# Editing a minibinder against a bacterial sulfurtransferase

Target sulfurtransferase sequence: MKTLLTFLVIVSSAAAADQIPNRLIDYAEFKKIVFDSVRERETHRLTEKQFVQAMADKDTVVLDARSASRYALRHVRGAVNLPFTDFTADTLAQVIPSKTTKILIYCNNNFEGSATAFPSKAPAASLNLSTSTSLRAYGYTNIFELGPLLDVNETSIPFDGTEVK

Starting minibinder, 78 residues: SKFAGLSDDERLRLFHEAQQLLMQAKQQLKAAKTEGGIRAAKDRFDRVADKYAGIMPEDFLDILKEDFEDSYQKALNS

Co-folded model of the target and the binder:
Amino acid sequence: MKTLLTFLVIVSSAAAADQIPNRLIDYAEFKKIVFDSVRERETHRLTEKQFVQAMADKDTVVLDARSASRYALRHVRGAVNLPFTDFTADTLAQVIPSKTTKILIYCNNNFEGSATAFPSKAPAASLNLSTSTSLRAYGYTNIFELGPLLDVNETSIPFDGTEVK
Amino acid sequence: SKFAGLSDDERLRLFHEAQQLLMQAKQQLKAAKTEGGIRAAKDRFDRVADKYAGIMPEDFLDILKEDFEDSYQKALNS
């Protein structure tokens, strides 16, 4: 004999935006973070020289949000790999000591001269855009990105990985 | 495209939804303890990618597909 438990649920309706409620998704806050991230990027893009200088700071984390396979081929020396799709509060806290830690990011579109390690992407598909937005959504506020497109064979940025001699 | 005529706000909402669902499929993959669970996570990822085709720039979706494939092959081979 099956026992049925019936709970009275009071559902409040609001405007058309409540058709499929999900308390774990907040589009209004996401939209705000996207706009804030775009505005902040204008002053948080580093030149090659500035990026190299920032890498030397012991309290700075260089974050590589690319796939593990691209990271293994070639990555900025000392960068920590956490693929963008693995971001959670816990995984981020394991690699970034605090919400105010200086975080340096880069993506495929910062490097040329190795299509296997850094396959070119359409400008609007730059992972730097999604990475900075997601980091801000998790409360990280001190984010800087590599600005220019650099040749892996000419840059002063040091690399490690299986394709690095 | 099945997303033609959407406002910028609706596109951004669907983009965010698609991204969240694809990331959830990866989390399901990582939690899977059986080959059946691993394949179910792959099927979920593929269905979401198909359903939201055209919402994301194709190159961005390719980044997510590449990363998922790395994890999928690792799970199958462990």
């Amino acid at each position: 004999m099956k026992t049925l438990l019936t709970f009275l649920v009071i559902v409040s309706s609001a405007a058309a935006a409540d058709q499929i409620p999900n308390r774990l998704i907040d589009y209004a806050e996401f939209k705000k973070i996207v706009f804030d991230s775009v505005r902040e990027r204008e002053t948080h893009r580093l030149t090659e020289k500035q990026f190299v200088q920032a890498m030397a700071d012991k309290d700075t984390v260089v974050l590589d949000a690319r796939s593990a396979s691209r990271y293994a081929l070639r990555h900025v020396r000392g960068a920590v790999n956490l693929p963008f799709t693995d971001f959670t509060a816990d995984t981020l806290a394991q690699v970034i000591p605090s919400k105010t830690t200086k975080i340096l990011i880069y993506c495929n579109n910062n490097f040329e001269g190795s299509a296997t390690a850094f396959p070119s992407k359409a400008p609007a598909a730059s992972l730097n855009l999604s990475t900075s937005t997601s980091l801000r959504a998790y409360g990280y506020t001190n984010i800087f990105e590599l600005g220019p497109l650099l040749d892996v064979n000419e840059t002063s940025i040091p690399f490690d990985g299986t394709e690095v001699k | 495209s099945k997303f033609a005529g959407l406002s910028d706000d609706e596109r951004l909402r669907l983009f965010h939804e698609a991204q969240q669902l694809l990331m959830q499929a990866k989390q399901q993959l990582k939690a899977a303890k059986t080959e059946g669970g691993i394949r179910a996570a792959k099927d979920r990822f593929d269905r979401v990618a198909d359903k939201y085709a055209g919402i994301m720039p194709e190159d961005f979706l390719d980044i997510l597909k590449e990363d998922f494939e790395d994890s999928y092959q690792k799970a199958l081979n462990s």

The binder meets the target with two helices. Helix 1 runs from the target's Tyr27, Phe30 and Lys31 to its Phe84, Thr85 and Asp86. Helix 3 also reaches Phe84 and Thr85, along with a polar target patch at Ser67, Ser69 and Arg70 and the stretch from Lys121 to Ser130.

All structures and binding outcomes here are computed predictions, with no measurements behind them. Each step edits the best design so far and is compared with it.

## Step 1

How do the binder edits Leu12 to Val, Gln19 to Leu and Phe60 to Glu together change predicted binding?

Result: They erode it severely, and the starting design stays. Binder Leu12 originally rests against target Tyr27 and Phe30, Gln19 against target Phe84, and Phe60 against target Ala125 and Ser130. The variant cannot be placed reliably on the target. Shortening a nonpolar contact and swapping a ring for a charge could both hurt, but the edits cannot be separated.

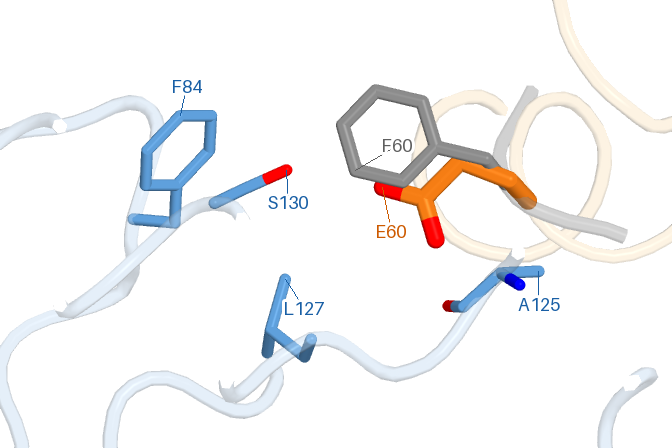
Phe60 to Glu overlaid on the earlier pose, with the old side chain gray, the new one orange, and target Phe84, Ala125, Leu127 and Ser130 blue. Dashes in these pictures mark polar contacts in a single prediction; the text goes by what most predictions agree on, which may be fewer bonds.

## Step 2

Do Lys26 to Arg, Lys30 to Phe and Pro57 to Leu impair modelled binding?

Result: Yes, it is greatly impaired, and the edits are dropped. Both helix 1 lysines form salt bridges with target Asp86, and Lys26 also hydrogen-bonds to target Thr85. Binder Pro57, in a loop, only grazes target Ala124 and Ala125. No dependable complex emerges. Removing a positive charge beside Asp86 is one plausible cause.

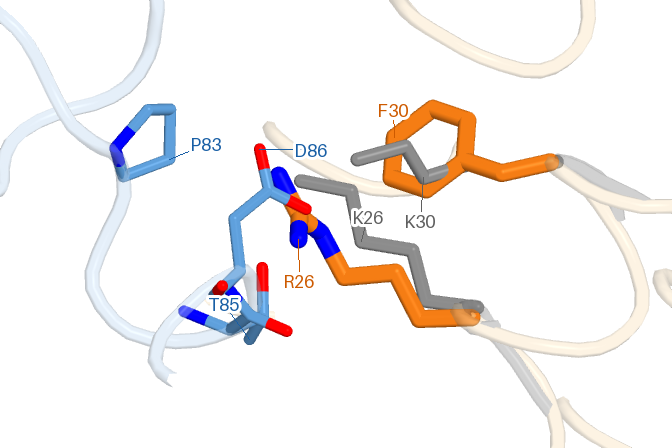
Lys26 to Arg and Lys30 to Phe overlaid on the earlier pose, with target Pro83, Thr85 and Asp86.

## Step 3

Is the Ile63 to Ser variant worth pursuing for predicted binding?

Result: No, this variant is predicted to bind worse and is set aside. On helix 3, Ile63 nestles against target Lys121 and Leu127, whereas serine only brushes Lys121. In this setting, the small polar side chain seems to give up nonpolar contact without compensation.

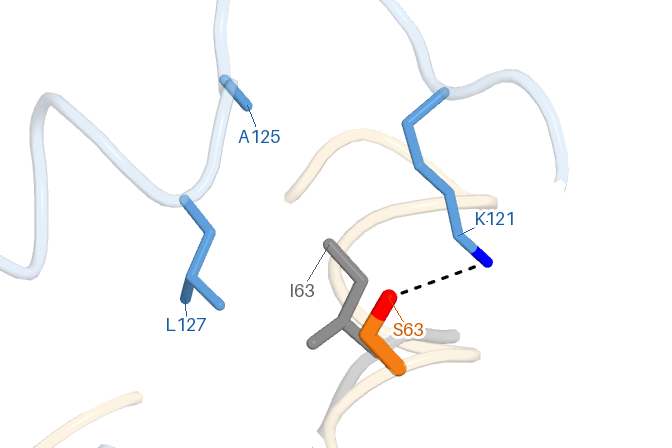
Ile63 to Ser, with target Lys121, Ala125 and Leu127.

## Step 4

Does combining Arg13 to Trp, Pro57 to Ser and Phe60 to Lys favour computed binding or disfavour it?

Result: It strongly disfavours it, so none is kept. Beforehand, binder Arg13 lies against target Tyr27, Pro57 skims target Ala124 and Ala125, and Phe60 meets target Ala125 and Ser130. The variant's placement is uncertain. As in step 1, a charge at position 60 may suit this largely nonpolar patch poorly, though the accompanying edits could be responsible.

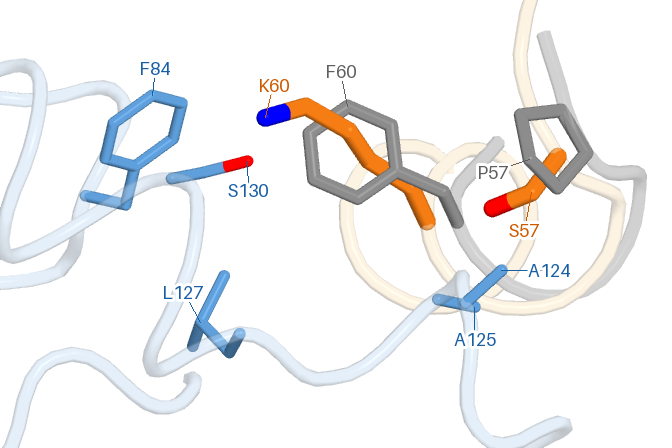
Phe60 to Lys and Pro57 to Ser overlaid on the earlier pose, with target Phe84, Ala124, Ala125, Leu127 and Ser130.

## Step 5

True or false: Asp67 to Leu would boost the binder's predicted affinity.

Result: True, predicted affinity goes up, and Leu67 joins the best design so far. The helix 3 aspartate hydrogen-bonds to target Thr85. Leucine instead fits against target Arg66, Ser67, Phe84 and Thr85. Binder Lys30 also gains close contact with target Asp86, and binder Glu66 with target Ser67. A nonpolar side chain probably suits the space beside Phe84 better than a carboxylate, which is costly to shield from water.

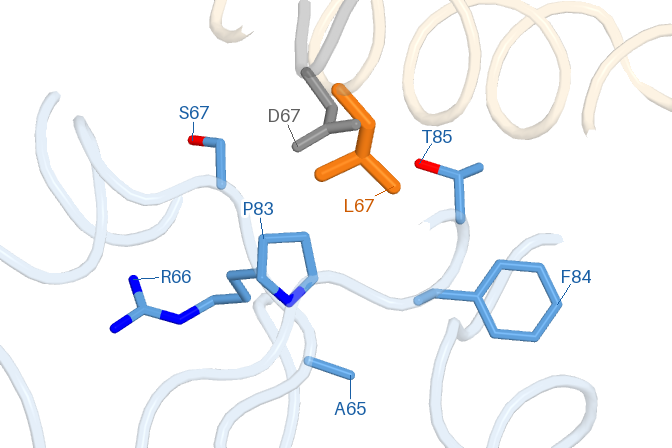
Asp67 to Leu, with target Arg66, Ser67, Pro83, Phe84 and Thr85.

## Step 6

Suppose Ile63 to Ser is introduced into the binder that now carries Leu67. What happens to its binding?

Result: It is predicted to weaken sharply, and Ile63 stays. Serine hydrogen-bonds to target Lys121 but loses isoleucine's snug fit against Lys121 and Leu127. Binder Leu67 trades target Phe84 for Pro83, while binder Met23 picks up Phe84. Here the hydrogen bond apparently fails to repay the lost packing.

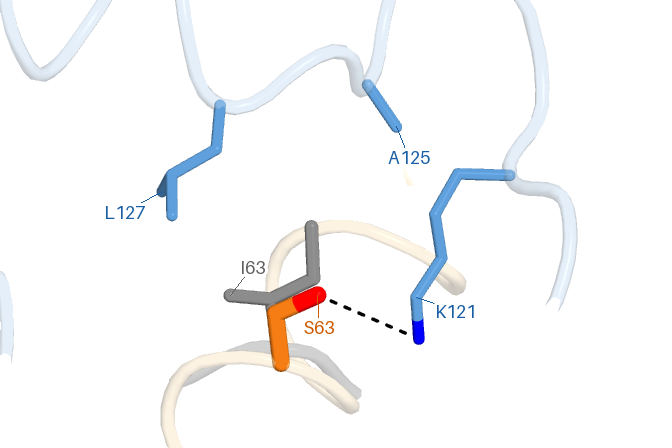
Ile63 to Ser, with target Lys121, Ala125 and Leu127.

## Step 7

How does Lys51 to Asp change predicted binding?

Result: It leaves it about as is, and the edit is not kept. Neither side chain at this helix 2 position makes lasting contact with the target, which probably explains why reversing the charge matters so little.

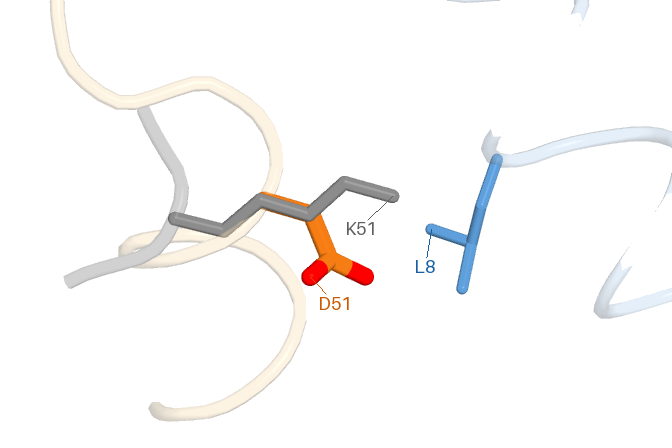
Lys51 to Asp, with target Leu8.

## Step 8

Does Tyr52 to Phe impair modelled binding?

Result: No; it is left essentially intact, and the best design so far stands. The edit removes a hydroxyl from helix 2, where neither ring engages the target consistently.

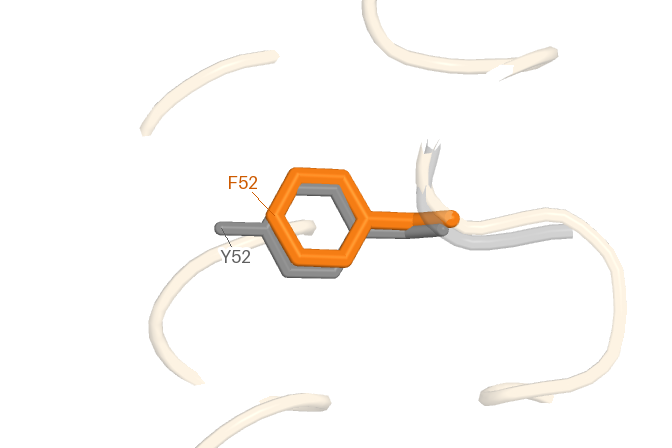
Tyr52 to Phe, with no target residue near enough to draw.

## Step 9

Is the variant with Gln20 to Val, Met23 to Arg and Asp59 to Trp worth pursuing?

Result: No, it is predicted to bind far worse and is discarded. On helix 1, Gln20 grazes target Leu24 and Met23 leans on target Thr85. On helix 3, Asp59 sits against target Lys121 and Ala122 and hydrogen-bonds to the Ala122 backbone. The variant has no convincing docked arrangement. Tryptophan may fit that loop badly, but this step cannot apportion blame.

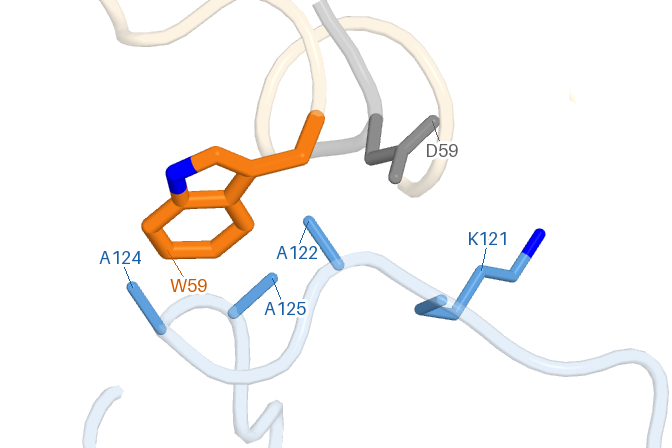
Asp59 to Trp, with target Lys121, Ala122, Ala124 and Ala125.

## Step 10

Does Lys2 to Gln favour computed binding or disfavour it?

Result: Neither, it seems, so Lys2 remains. This loop position near the binder's N terminus has no persistent target contact before or after, so its charge appears to contribute little.

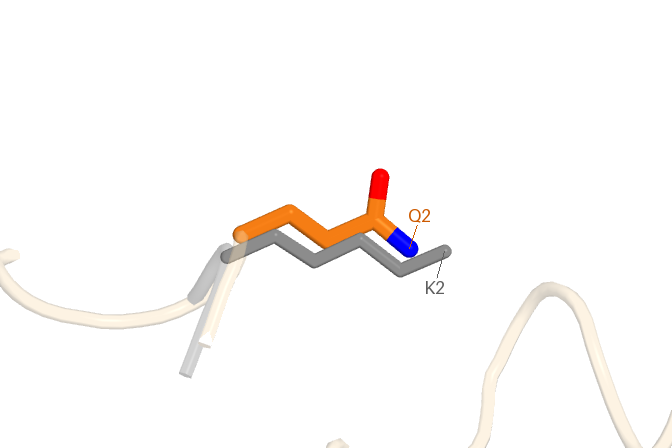
Lys2 to Gln, with no target residue near enough to draw.

## Step 11

True or false: Val48 to Leu would boost the binder's predicted affinity.

Result: False; predicted affinity stays roughly level, and Val48 is retained. Neither residue at this helix 2 position holds a contact with the target. Binder Phe15 newly meets target Phe30, but that brings no evident benefit.

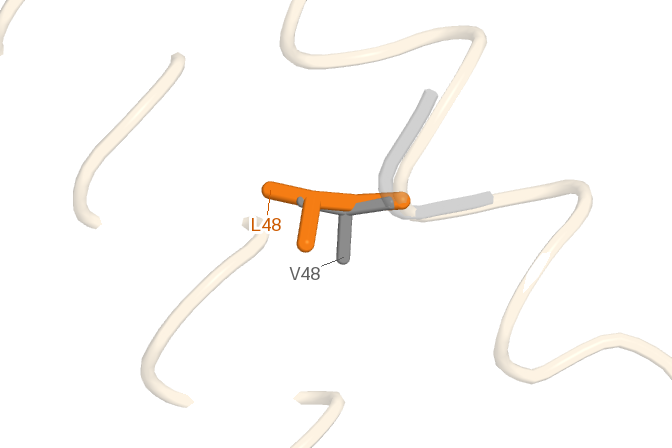
Val48 to Leu, with no target residue near enough to draw.

## Step 12

Suppose Glu66 to Asp is introduced into the binder. What happens to its binding?

Result: It is expected to weaken greatly, so Glu66 stays. This helix 3 glutamate lies along target Ser67 and Arg70, hydrogen-bonding to the first and forming a salt bridge with the second. Aspartate keeps only the salt bridge, and binder Leu67 loses contact with target Phe84. Since the charge is unchanged, the reach of glutamate's extra methylene group is probably what matters.

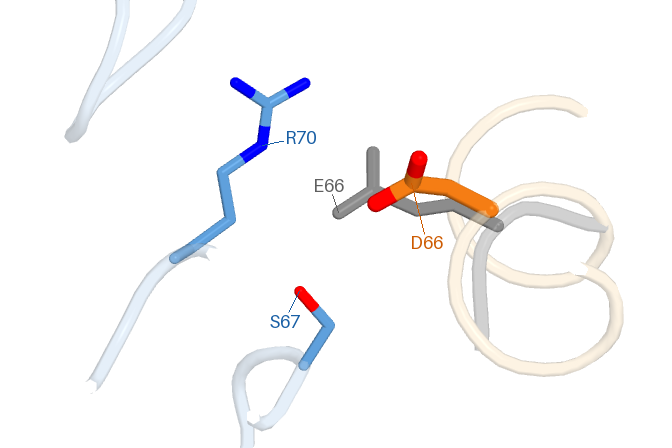
Glu66 to Asp, with target Ser67 and Arg70.

## Step 13

How does Asp59 to Trp alone change predicted binding?

Result: It erodes it severely and is rejected. With aspartate, the binder tucks against target Lys121 and Ala122 and bonds to the Ala122 backbone; with tryptophan, its position on the target is unresolved. This edit therefore suffices for a loss like that in step 9. The likely reason is that a bulky ring cannot replace a small hydrogen-bond acceptor against this loop.

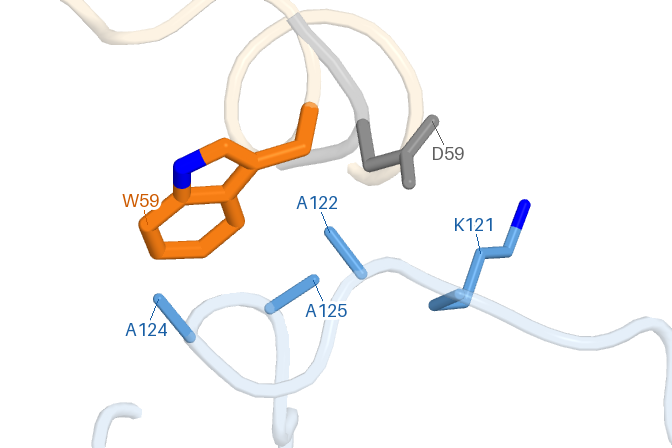
Asp59 to Trp, with target Lys121, Ala122, Ala124 and Ala125.

## Step 14

Do Asp59 to His, Asp62 to Tyr and Ile63 to Tyr impair modelled binding?

Result: Yes, it is heavily impaired, and none is carried forward. All three original helix 3 residues meet target Lys121, Asp62 only faintly. Asp59 also bonds to target Ala122, and Ile63 contacts target Leu127. The variant yields no trustworthy complex. Three rings may crowd this surface, although their separate effects are unknown.

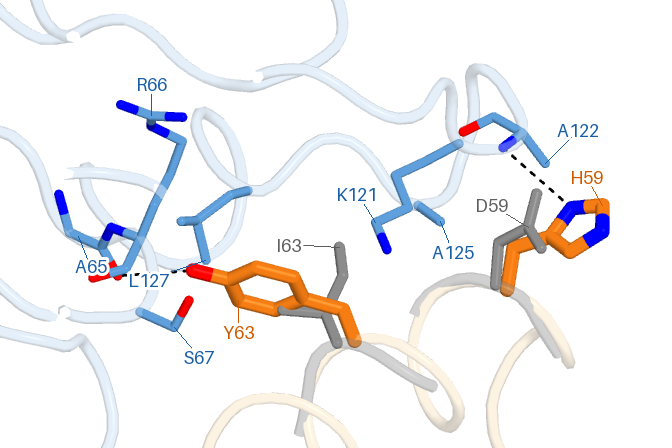
Ile63 to Tyr and Asp59 to His, with target residues including Arg66, Lys121, Ala122 and Leu127.

## Step 15

Is the variant with Met23 to Val, Gln24 to Arg and Glu66 to Gln worth pursuing?

Result: No, its predicted binding is far worse, and it is dropped. Binder Met23 rests on target Thr85, Gln24 has no regular partner, and Glu66 engages target Ser67 and Arg70. The new contacts cannot be modelled reliably. Neutral glutamine cannot form the Arg70 salt bridge, which may contribute, but no edit is isolated here.

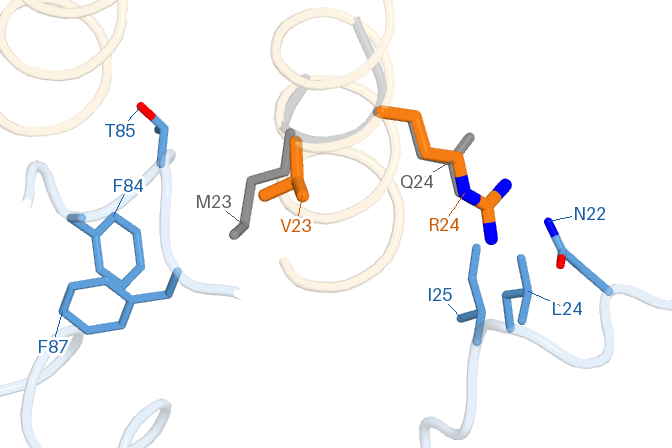
Met23 to Val and Gln24 to Arg overlaid on the earlier pose, with target Leu24, Ile25, Phe84 and Thr85.

## Step 16

Does combining Met23 to Ile, Tyr52 to Phe and Ile63 to Ser favour computed binding or disfavour it?

Result: It favours it, and all three edits are kept. Ile23 preserves methionine's contact with target Thr85, Phe52 stays out of the interface, and Ser63 meets target Leu127 but no longer Lys121. Elsewhere, binder Gln19 leaves target Phe84 to hydrogen-bond with target Ser130. Binder Leu21 gains contact with target Ile25, and binder Phe60 with target Leu127, while binder Leu67 loses target Arg66.

Alone, Ile63 to Ser is harmful and Tyr52 to Phe is neutral; Met23 to Ile is never tried alone. The gain belongs to the combination, which may reseat the binder so that a small residue at 63 is tolerated.

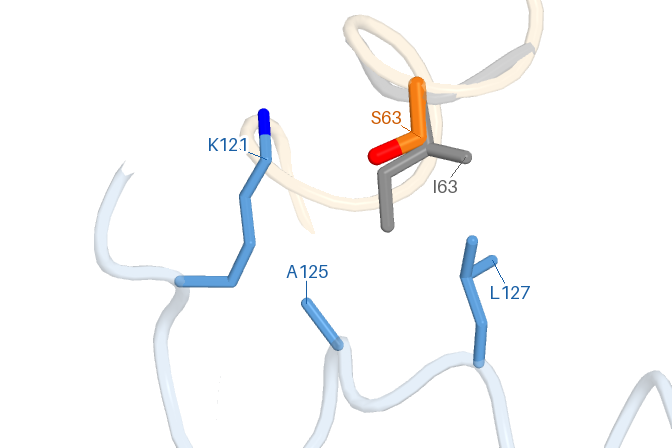
Ile63 to Ser, with target Lys121, Ala125 and Leu127.

## What this target wants

The best design overall carries Met23 to Ile, Tyr52 to Phe, Ile63 to Ser and Asp67 to Leu. It is predicted to bind far better than the start, with a confidently modelled interface.

Final sequence: SKFAGLSDDERLRLFHEAQQLLIQAKQQLKAAKTEGGIRAAKDRFDRVADKFAGIMPEDFLDSLKELFEDSYQKALNS

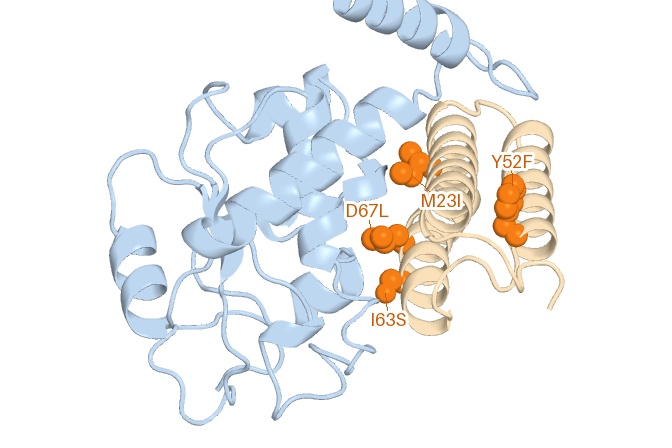
The final complex, with the target pale blue, the binder pale orange and side chains that differ from the start as orange spheres.

On binder helix 3, the predictions favour nonpolar leucine at 67 beside target Phe84, glutamate at 66 to reach target Ser67 and Arg70, and compact aspartate at 59 against the target's Ala122 backbone. Phe60 appears suited to target Ala125, Leu127 and Ser130, though it changes only alongside other edits. Position 63 depends on context: isoleucine beats serine except when Ile23 and Phe52 accompany the serine.

On helix 1, the favoured design keeps Asp9, Leu12, Arg13 and His16 around target Tyr27 and Phe30, a nonpolar residue at 23 against target Thr85, and Lys26 and Lys30 paired with target Asp86. These preferences rest on modelled contacts and combined edits, so they are less certain.

The predictions argue against shortening Glu66 or placing a bulky ring at 59 and, more tentatively, against charging position 60 or removing salt bridges. Single edits away from the interface, at binder positions 2, 48, 51 and 52, leave predicted binding about where it is.